Designing a nanobody against a bacterial acylphosphatase

The target is a bacterial acylphosphatase, a small enzyme that hydrolyzes acyl phosphates.

Target sequence: MITRFRLHIQGKVQGVFYRKSAQIHALSLNLKGWVRNLPDGSVEAEIEGDPEACQAMIQWCRQGPPMAQIRDVAVEEIPVCGDTQFIVRK

Starting nanobody, 124 residues: QVKLEESGGGLVQAGGSLRLSCAASERTATIRAMAWFRQAPGAEREFVAVITWKDDSTYYADSVKGRFTISRDNAKVTVYLQMNNLKREDTAVYFCAVFVLRRSGGLYNSEEYWGQGTQVTVSS

The site spans the target's helical residues from Lys20 to Leu29 and from Glu52 to Trp60, plus loop residues including Phe17, Pro65 and Pro66. Numbering runs sequentially along each chain, without an antibody scheme. All structures and binding effects here come from computation, not experiment.

Each mutant is built on and compared with the reference, the best design so far. Substitutions are always in the nanobody.

Mutant 1 combines Y108A and E112S in CDR3. Tyr108 rests on the target's Glu52, while Glu112 hydrogen-bonds to target His25 and lies against Pro65. Is this a predicted improvement or a regression in binding?

Result: A large regression. No reliable binding pose emerges. Both side chains shrink and may fall short of their partners, but their effects cannot be separated.

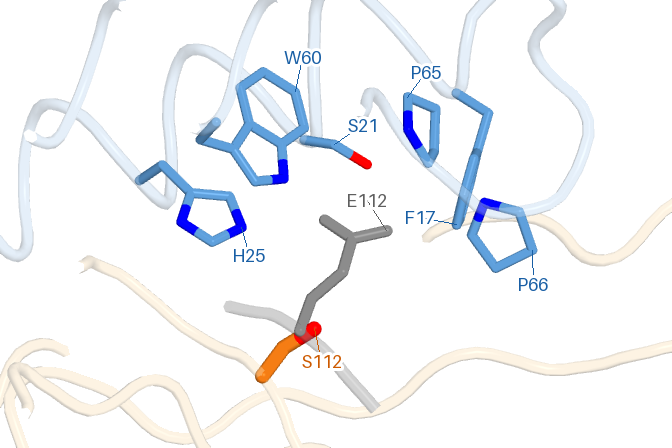
E112S near target His25, Trp60 and Pro65, with the old side chain gray, the new one orange and target residues blue. In every panel, a dashed line is a polar contact in that particular model; the text goes by what most predictions agree on, which may be fewer bonds.

Mutant 2 carries S110Y in CDR3, where the serine hydrogen-bonds to the target's His25. If built, would it be expected to beat the reference?

Result: Probably not; it should fall far short. The model finds no convincing pose. An aromatic ring is probably too bulky for the space serine occupies.

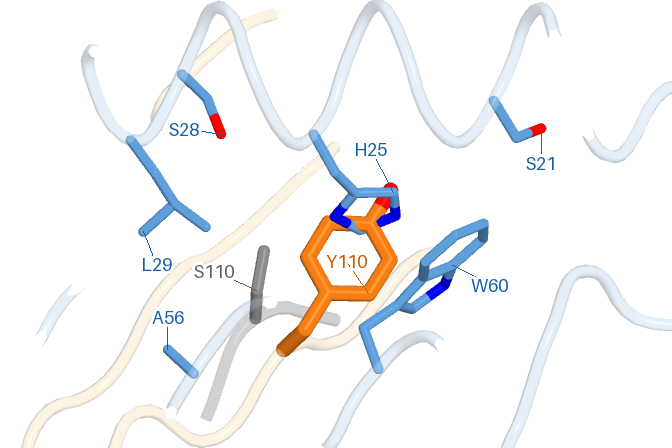
S110Y laid onto the earlier design's pose, near target His25, Leu29 and Trp60.

Mutant 3 carries Y108H, replacing the ring that lies on the target's Glu52. Is it predicted to hold on as well as the reference?

Result: Yes, about as well. His108 only grazes target Glu52 and Ala56, while nanobody Arg32 gains a hydrogen bond to the backbone of target Ser28. Tyrosine itself seems dispensable here.

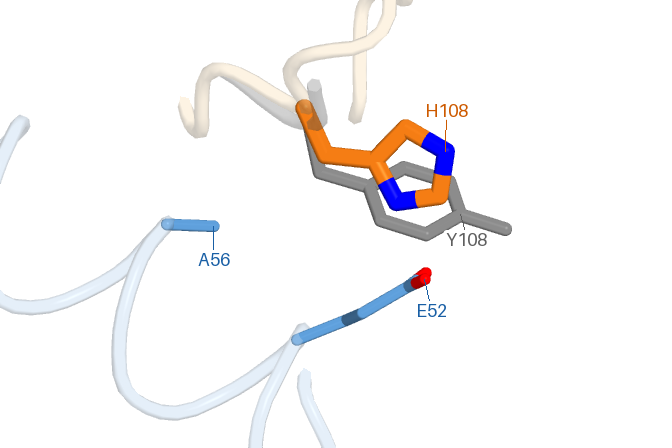
Y108H beside target Glu52 and Ala56.

Mutant 4 pairs Y108Q with E112R, changing the residue on target Glu52 and the one that meets target His25 and Pro65. Does modelled binding improve or regress?

Result: It regresses sharply, with no dependable pose. Arginine reverses the charge at 112 and cannot accept a hydrogen bond as glutamate does, though the glutamine may contribute too.

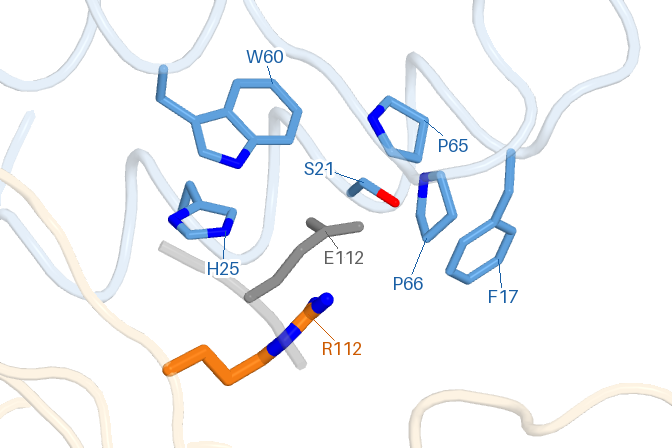
E112R near target His25, Trp60 and Pro65.

Mutant 5 combines L101M and S110T in CDR3. Leu101 sits against the target's Leu29, and Ser110 bonds to its His25. Would this mutant be expected to outdo the reference?

Result: Probably not; it is predicted to bind less well. Thr110 keeps the hydrogen bond and reaches target Leu29, but Met101 only brushes Leu29 and Ala56. The nanobody shifts, gaining packing on target Ser28 while Glu112 loses its bond to His25. Either substitution could be unsettling the fit.

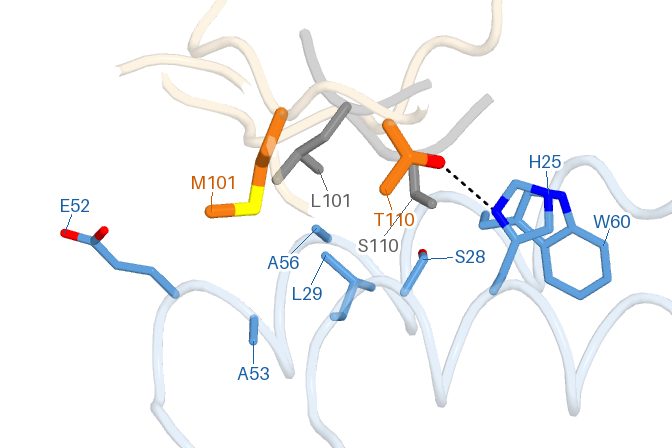
S110T and L101M near target His25, Leu29 and Ala56.

Mutant 6 makes T52I and W53F in CDR2. The nanobody's Thr52 leans on target Leu27, while Trp53 has no lasting contact. Does the modelled grip hold up?

Result: Yes, and it improves. Both substitutions carry forward into the new reference. Isoleucine is a natural neighbor for leucine, yet Ile52 touches Leu27 only lightly, Phe53 still has no stable partner, and nanobody Phe37 loses contact with target Phe17. The contacts do not explain the gain.

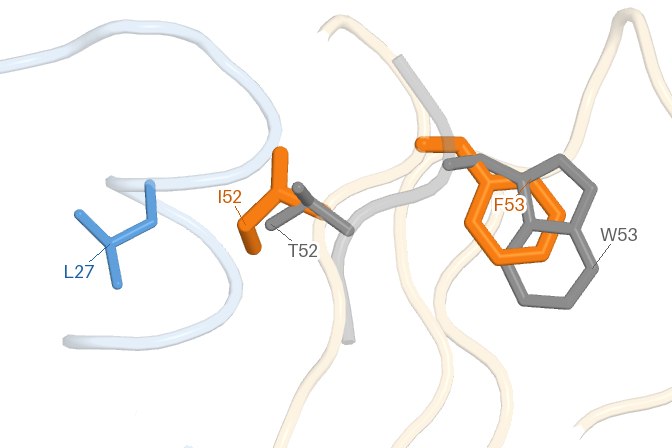
T52I and W53F with target Leu27.

Mutant 7 combines S110L and E112T. Both original residues hydrogen-bond to the target's His25, and Glu112 also lies against its Pro65 and Pro66. Is the prediction an improvement or a regression?

Result: A large regression. Leu110 nestles against target His25, Leu29 and Trp60, Thr112 still bonds to His25, and Tyr108 gains a bond to target Glu52. These apparently cannot make up for losing the serine's hydrogen bond, the glutamate's charge and proline contacts, or both.

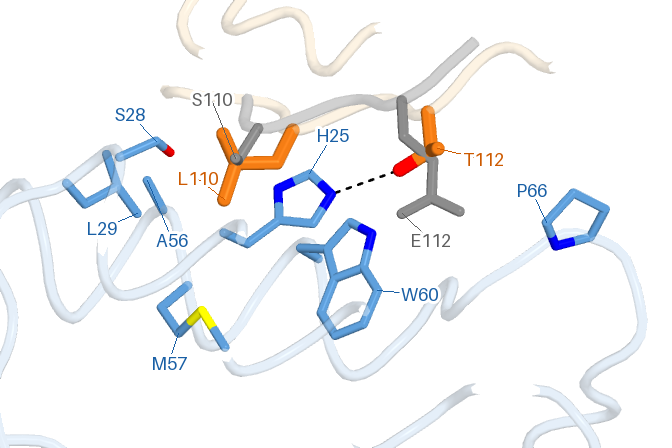
S110L and E112T near target His25, Leu29, Trp60 and Pro66.

Mutant 8 makes R32Q in CDR1 and F99Y in CDR3. Arg32 rests on the target's Ser28, and Phe99 covers its Ile24 and His25. If made, should it surpass the reference?

Result: Probably not; predicted binding is far weaker. Both new residues keep the same partners, and Ser110 adds contact with target Trp60, so the contacts leave the drop unexplained. Burying tyrosine's hydroxyl or removing arginine's charge might be costly.

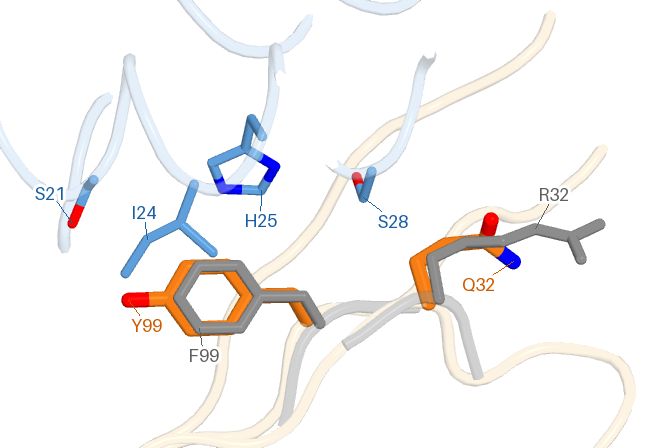
F99Y and R32Q near target Ile24, His25 and Ser28.

Mutant 9 introduces S110P and E111P in CDR3. Ser110 bonds to the target's His25, which Glu111 merely skims. Is the hold predicted to stay as good?

Result: No, it is much poorer. Pro110 lies on target Trp60 without bonding to His25, and Pro111 grazes His25 and Gln63. Tyr108 and Asn109 gain hydrogen bonds to target Glu52 and Gln63, respectively. The missing hydroxyl or a loop stiffened by consecutive prolines may outweigh them.

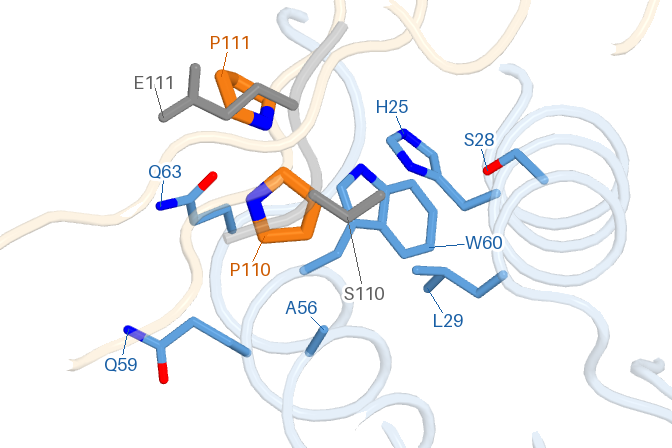
S110P and E111P near target His25, Trp60 and Gln63.

Mutant 10 pairs F99W with S110V. Phe99 lies over the target's Ile24 and His25, and Ser110 bonds to that histidine. Does computed binding move forward or back?

Result: Far back. Trp99 retains only Ile24, and Val110 presses on target His25 and Leu29 with no hydrogen bond. The pose moves, separating nanobody Phe37 from target Lys20 and Ile24, and Leu101 from Leu29. Added bulk at either position may be displacing the nanobody.

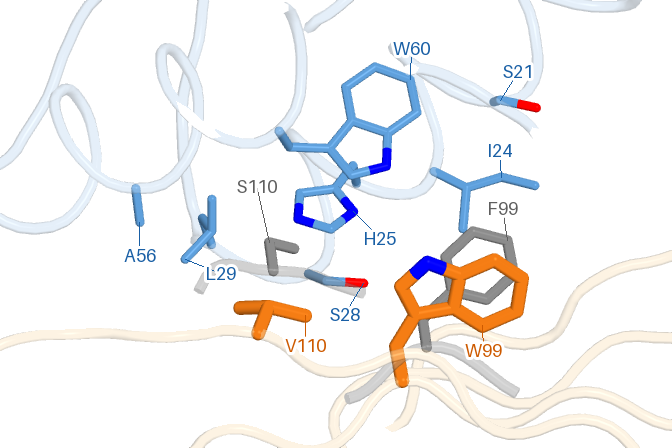
S110V and F99W near target Ile24, His25 and Leu29.

Mutant 11 carries Y108L. In the reference, the tyrosine lies against the target's Glu52 and Ala56. Would the mutant be expected to bind better?

Result: Most likely, yes. It becomes the reference, adding Y108L to T52I and W53F. Leu108 keeps both partners. Nanobody Phe37, Glu44 and Ser110 gain packing on target Phe17, Gly15 and Leu29, respectively, while Tyr59 leaves target Leu27. A compact nonpolar side chain may suit alanine and the carbon stem of glutamate, letting the interface settle.

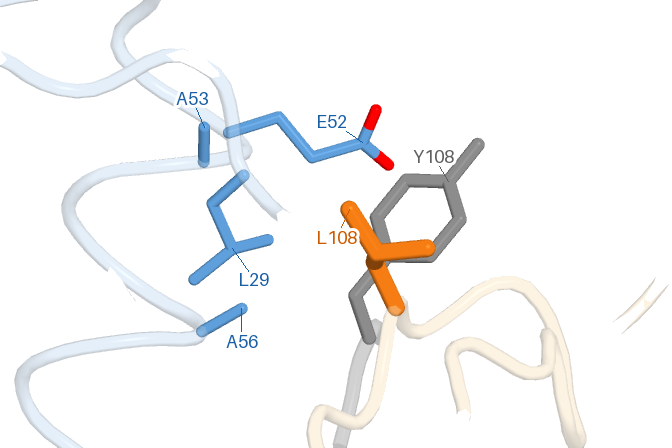
Y108L near target Leu29, Glu52 and Ala56.

Mutant 12 combines K54S in CDR2 with E111S. Lys54 just brushes the target's Asn30, as Glu111 does its His25. Does it hold on as well in the model?

Result: Yes, about equally, so the reference stands. Ser54 has no persistent contact, and Ser111 still skims His25. Ser110 loses its packing on target Leu29 and Glu112 its bond to target Trp60, suggesting that these contacts are secondary.

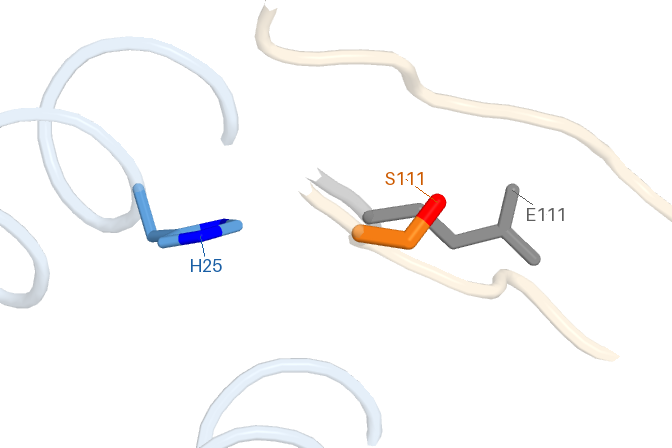
E111S beside target His25.

Mutant 13 carries E112Y. The reference's glutamate hydrogen-bonds to the target's His25 and Trp60 and rests on its Pro65. Is this a predicted gain or loss?

Result: A large loss, with no credible pose. This lone substitution suggests that a slim carboxylate suits the target's ring NH groups far better than a bulky, neutral phenol does.

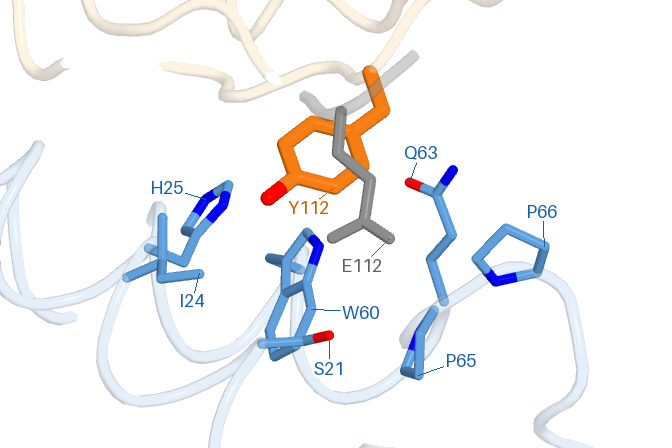
E112Y near target His25, Trp60 and Pro65.

Mutant 14 combines A35F in CDR1 with S110Y. Ala35 lightly touches the target's Ile24, while Ser110 bonds to its His25 and contacts Leu29. If built, should it beat the reference?

Result: Probably not; the prediction is far worse, and no pose is trustworthy. S110Y alone did the same in mutant 2, so little can be learned about Phe35.

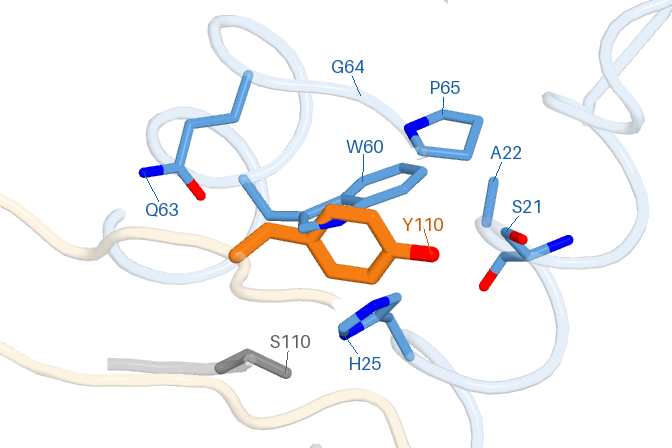
S110Y laid onto the earlier design's pose, near target Ser21, His25 and Trp60.

Mutant 15 carries E111A, trimming a side chain that only skims the target's His25. Is its grip expected to match the reference's?

Result: Yes, roughly, and the reference is kept. Ala111 makes the same faint contact. As with serine here, removing the charge seems to cost little.

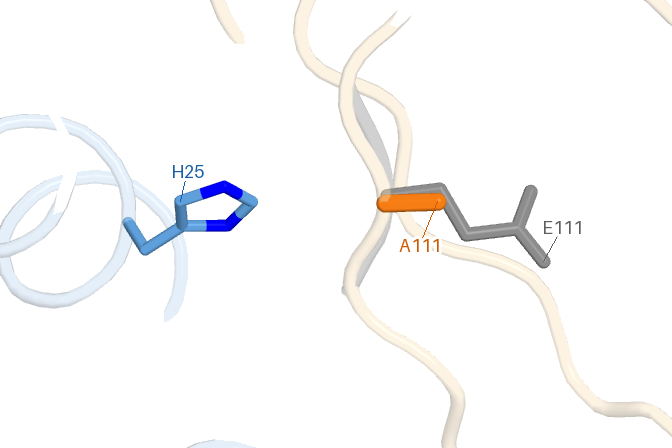
E111A beside target His25.

Mutant 16 pairs L101T with S110F. Both original residues contact the target's Leu29, and Ser110 also bonds to its His25. Does predicted binding improve or regress?

Result: It regresses heavily. Thr101 scarcely reaches Leu29, and Phe110 lies against target His25, Leu29 and Trp60 without a hydrogen bond. Nanobody Tyr59 regains target Leu27, while Glu44 leaves target Gly15. The lost hydroxyl, the added bulk and thinner packing at 101 could each contribute.

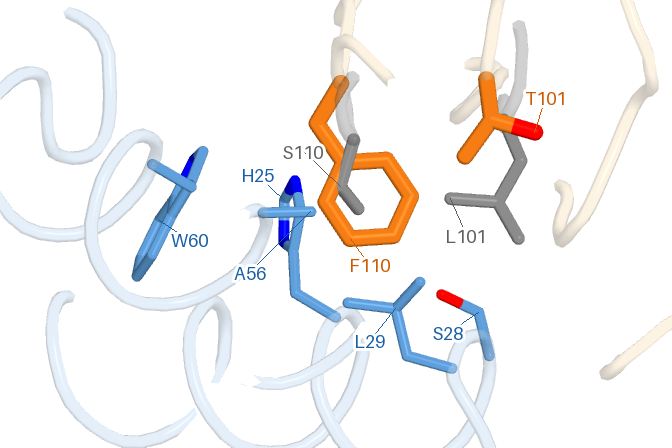
S110F and L101T near target His25, Leu29 and Trp60.

The best design overall is mutant 11, carrying T52I, W53F and Y108L. It is predicted to bind far better than the starting nanobody, with moderate confidence in the modelled interface.

Final sequence: QVKLEESGGGLVQAGGSLRLSCAASERTATIRAMAWFRQAPGAEREFVAVIIFKDDSTYYADSVKGRFTISRDNAKVTVYLQMNNLKREDTAVYFCAVFVLRRSGGLLNSEEYWGQGTQVTVSS

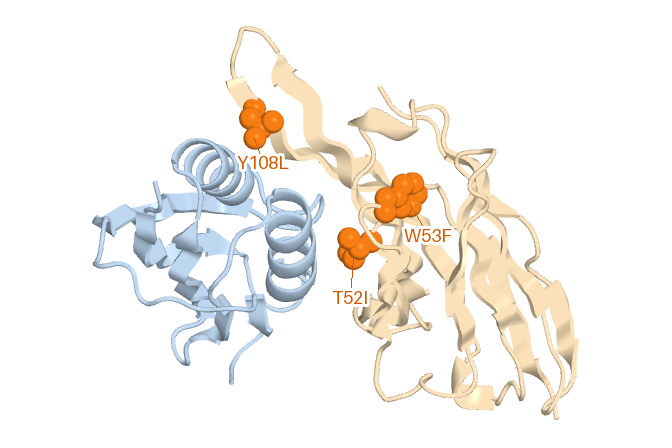
The whole final complex, with the target pale blue, the nanobody pale orange and side chains that differ from the start as orange spheres.

What does this target want from a binder? The predictions favor small or acidic polar partners for its His25: serine at nanobody position 110 and glutamate at 112. Around them, they favor nonpolar packing, with Phe99 on target Ile24 and His25, Leu101 on Leu29, and Leu108 on Glu52 and Ala56. In CDR2 they favor Ile52, beside target Leu27, together with Phe53, although neither was tested alone.

The final model also has a salt bridge from nanobody Arg103 to target Glu52, and framework residues Phe37, Arg45, Phe47 and Trp114 collectively cover target Phe17, Lys20, Ile24 and Pro66. These positions were never varied. Nanobody positions 54 and 111 appear to tolerate small side chains.

The predictions argue most directly against tyrosine at 110 or 112. Every other mutant altering those positions, or 32, 99 or 101, also fared worse, though always with paired substitutions. Above all, they discourage trading the hydrogen bonds to the target's His25 for extra hydrophobic contact.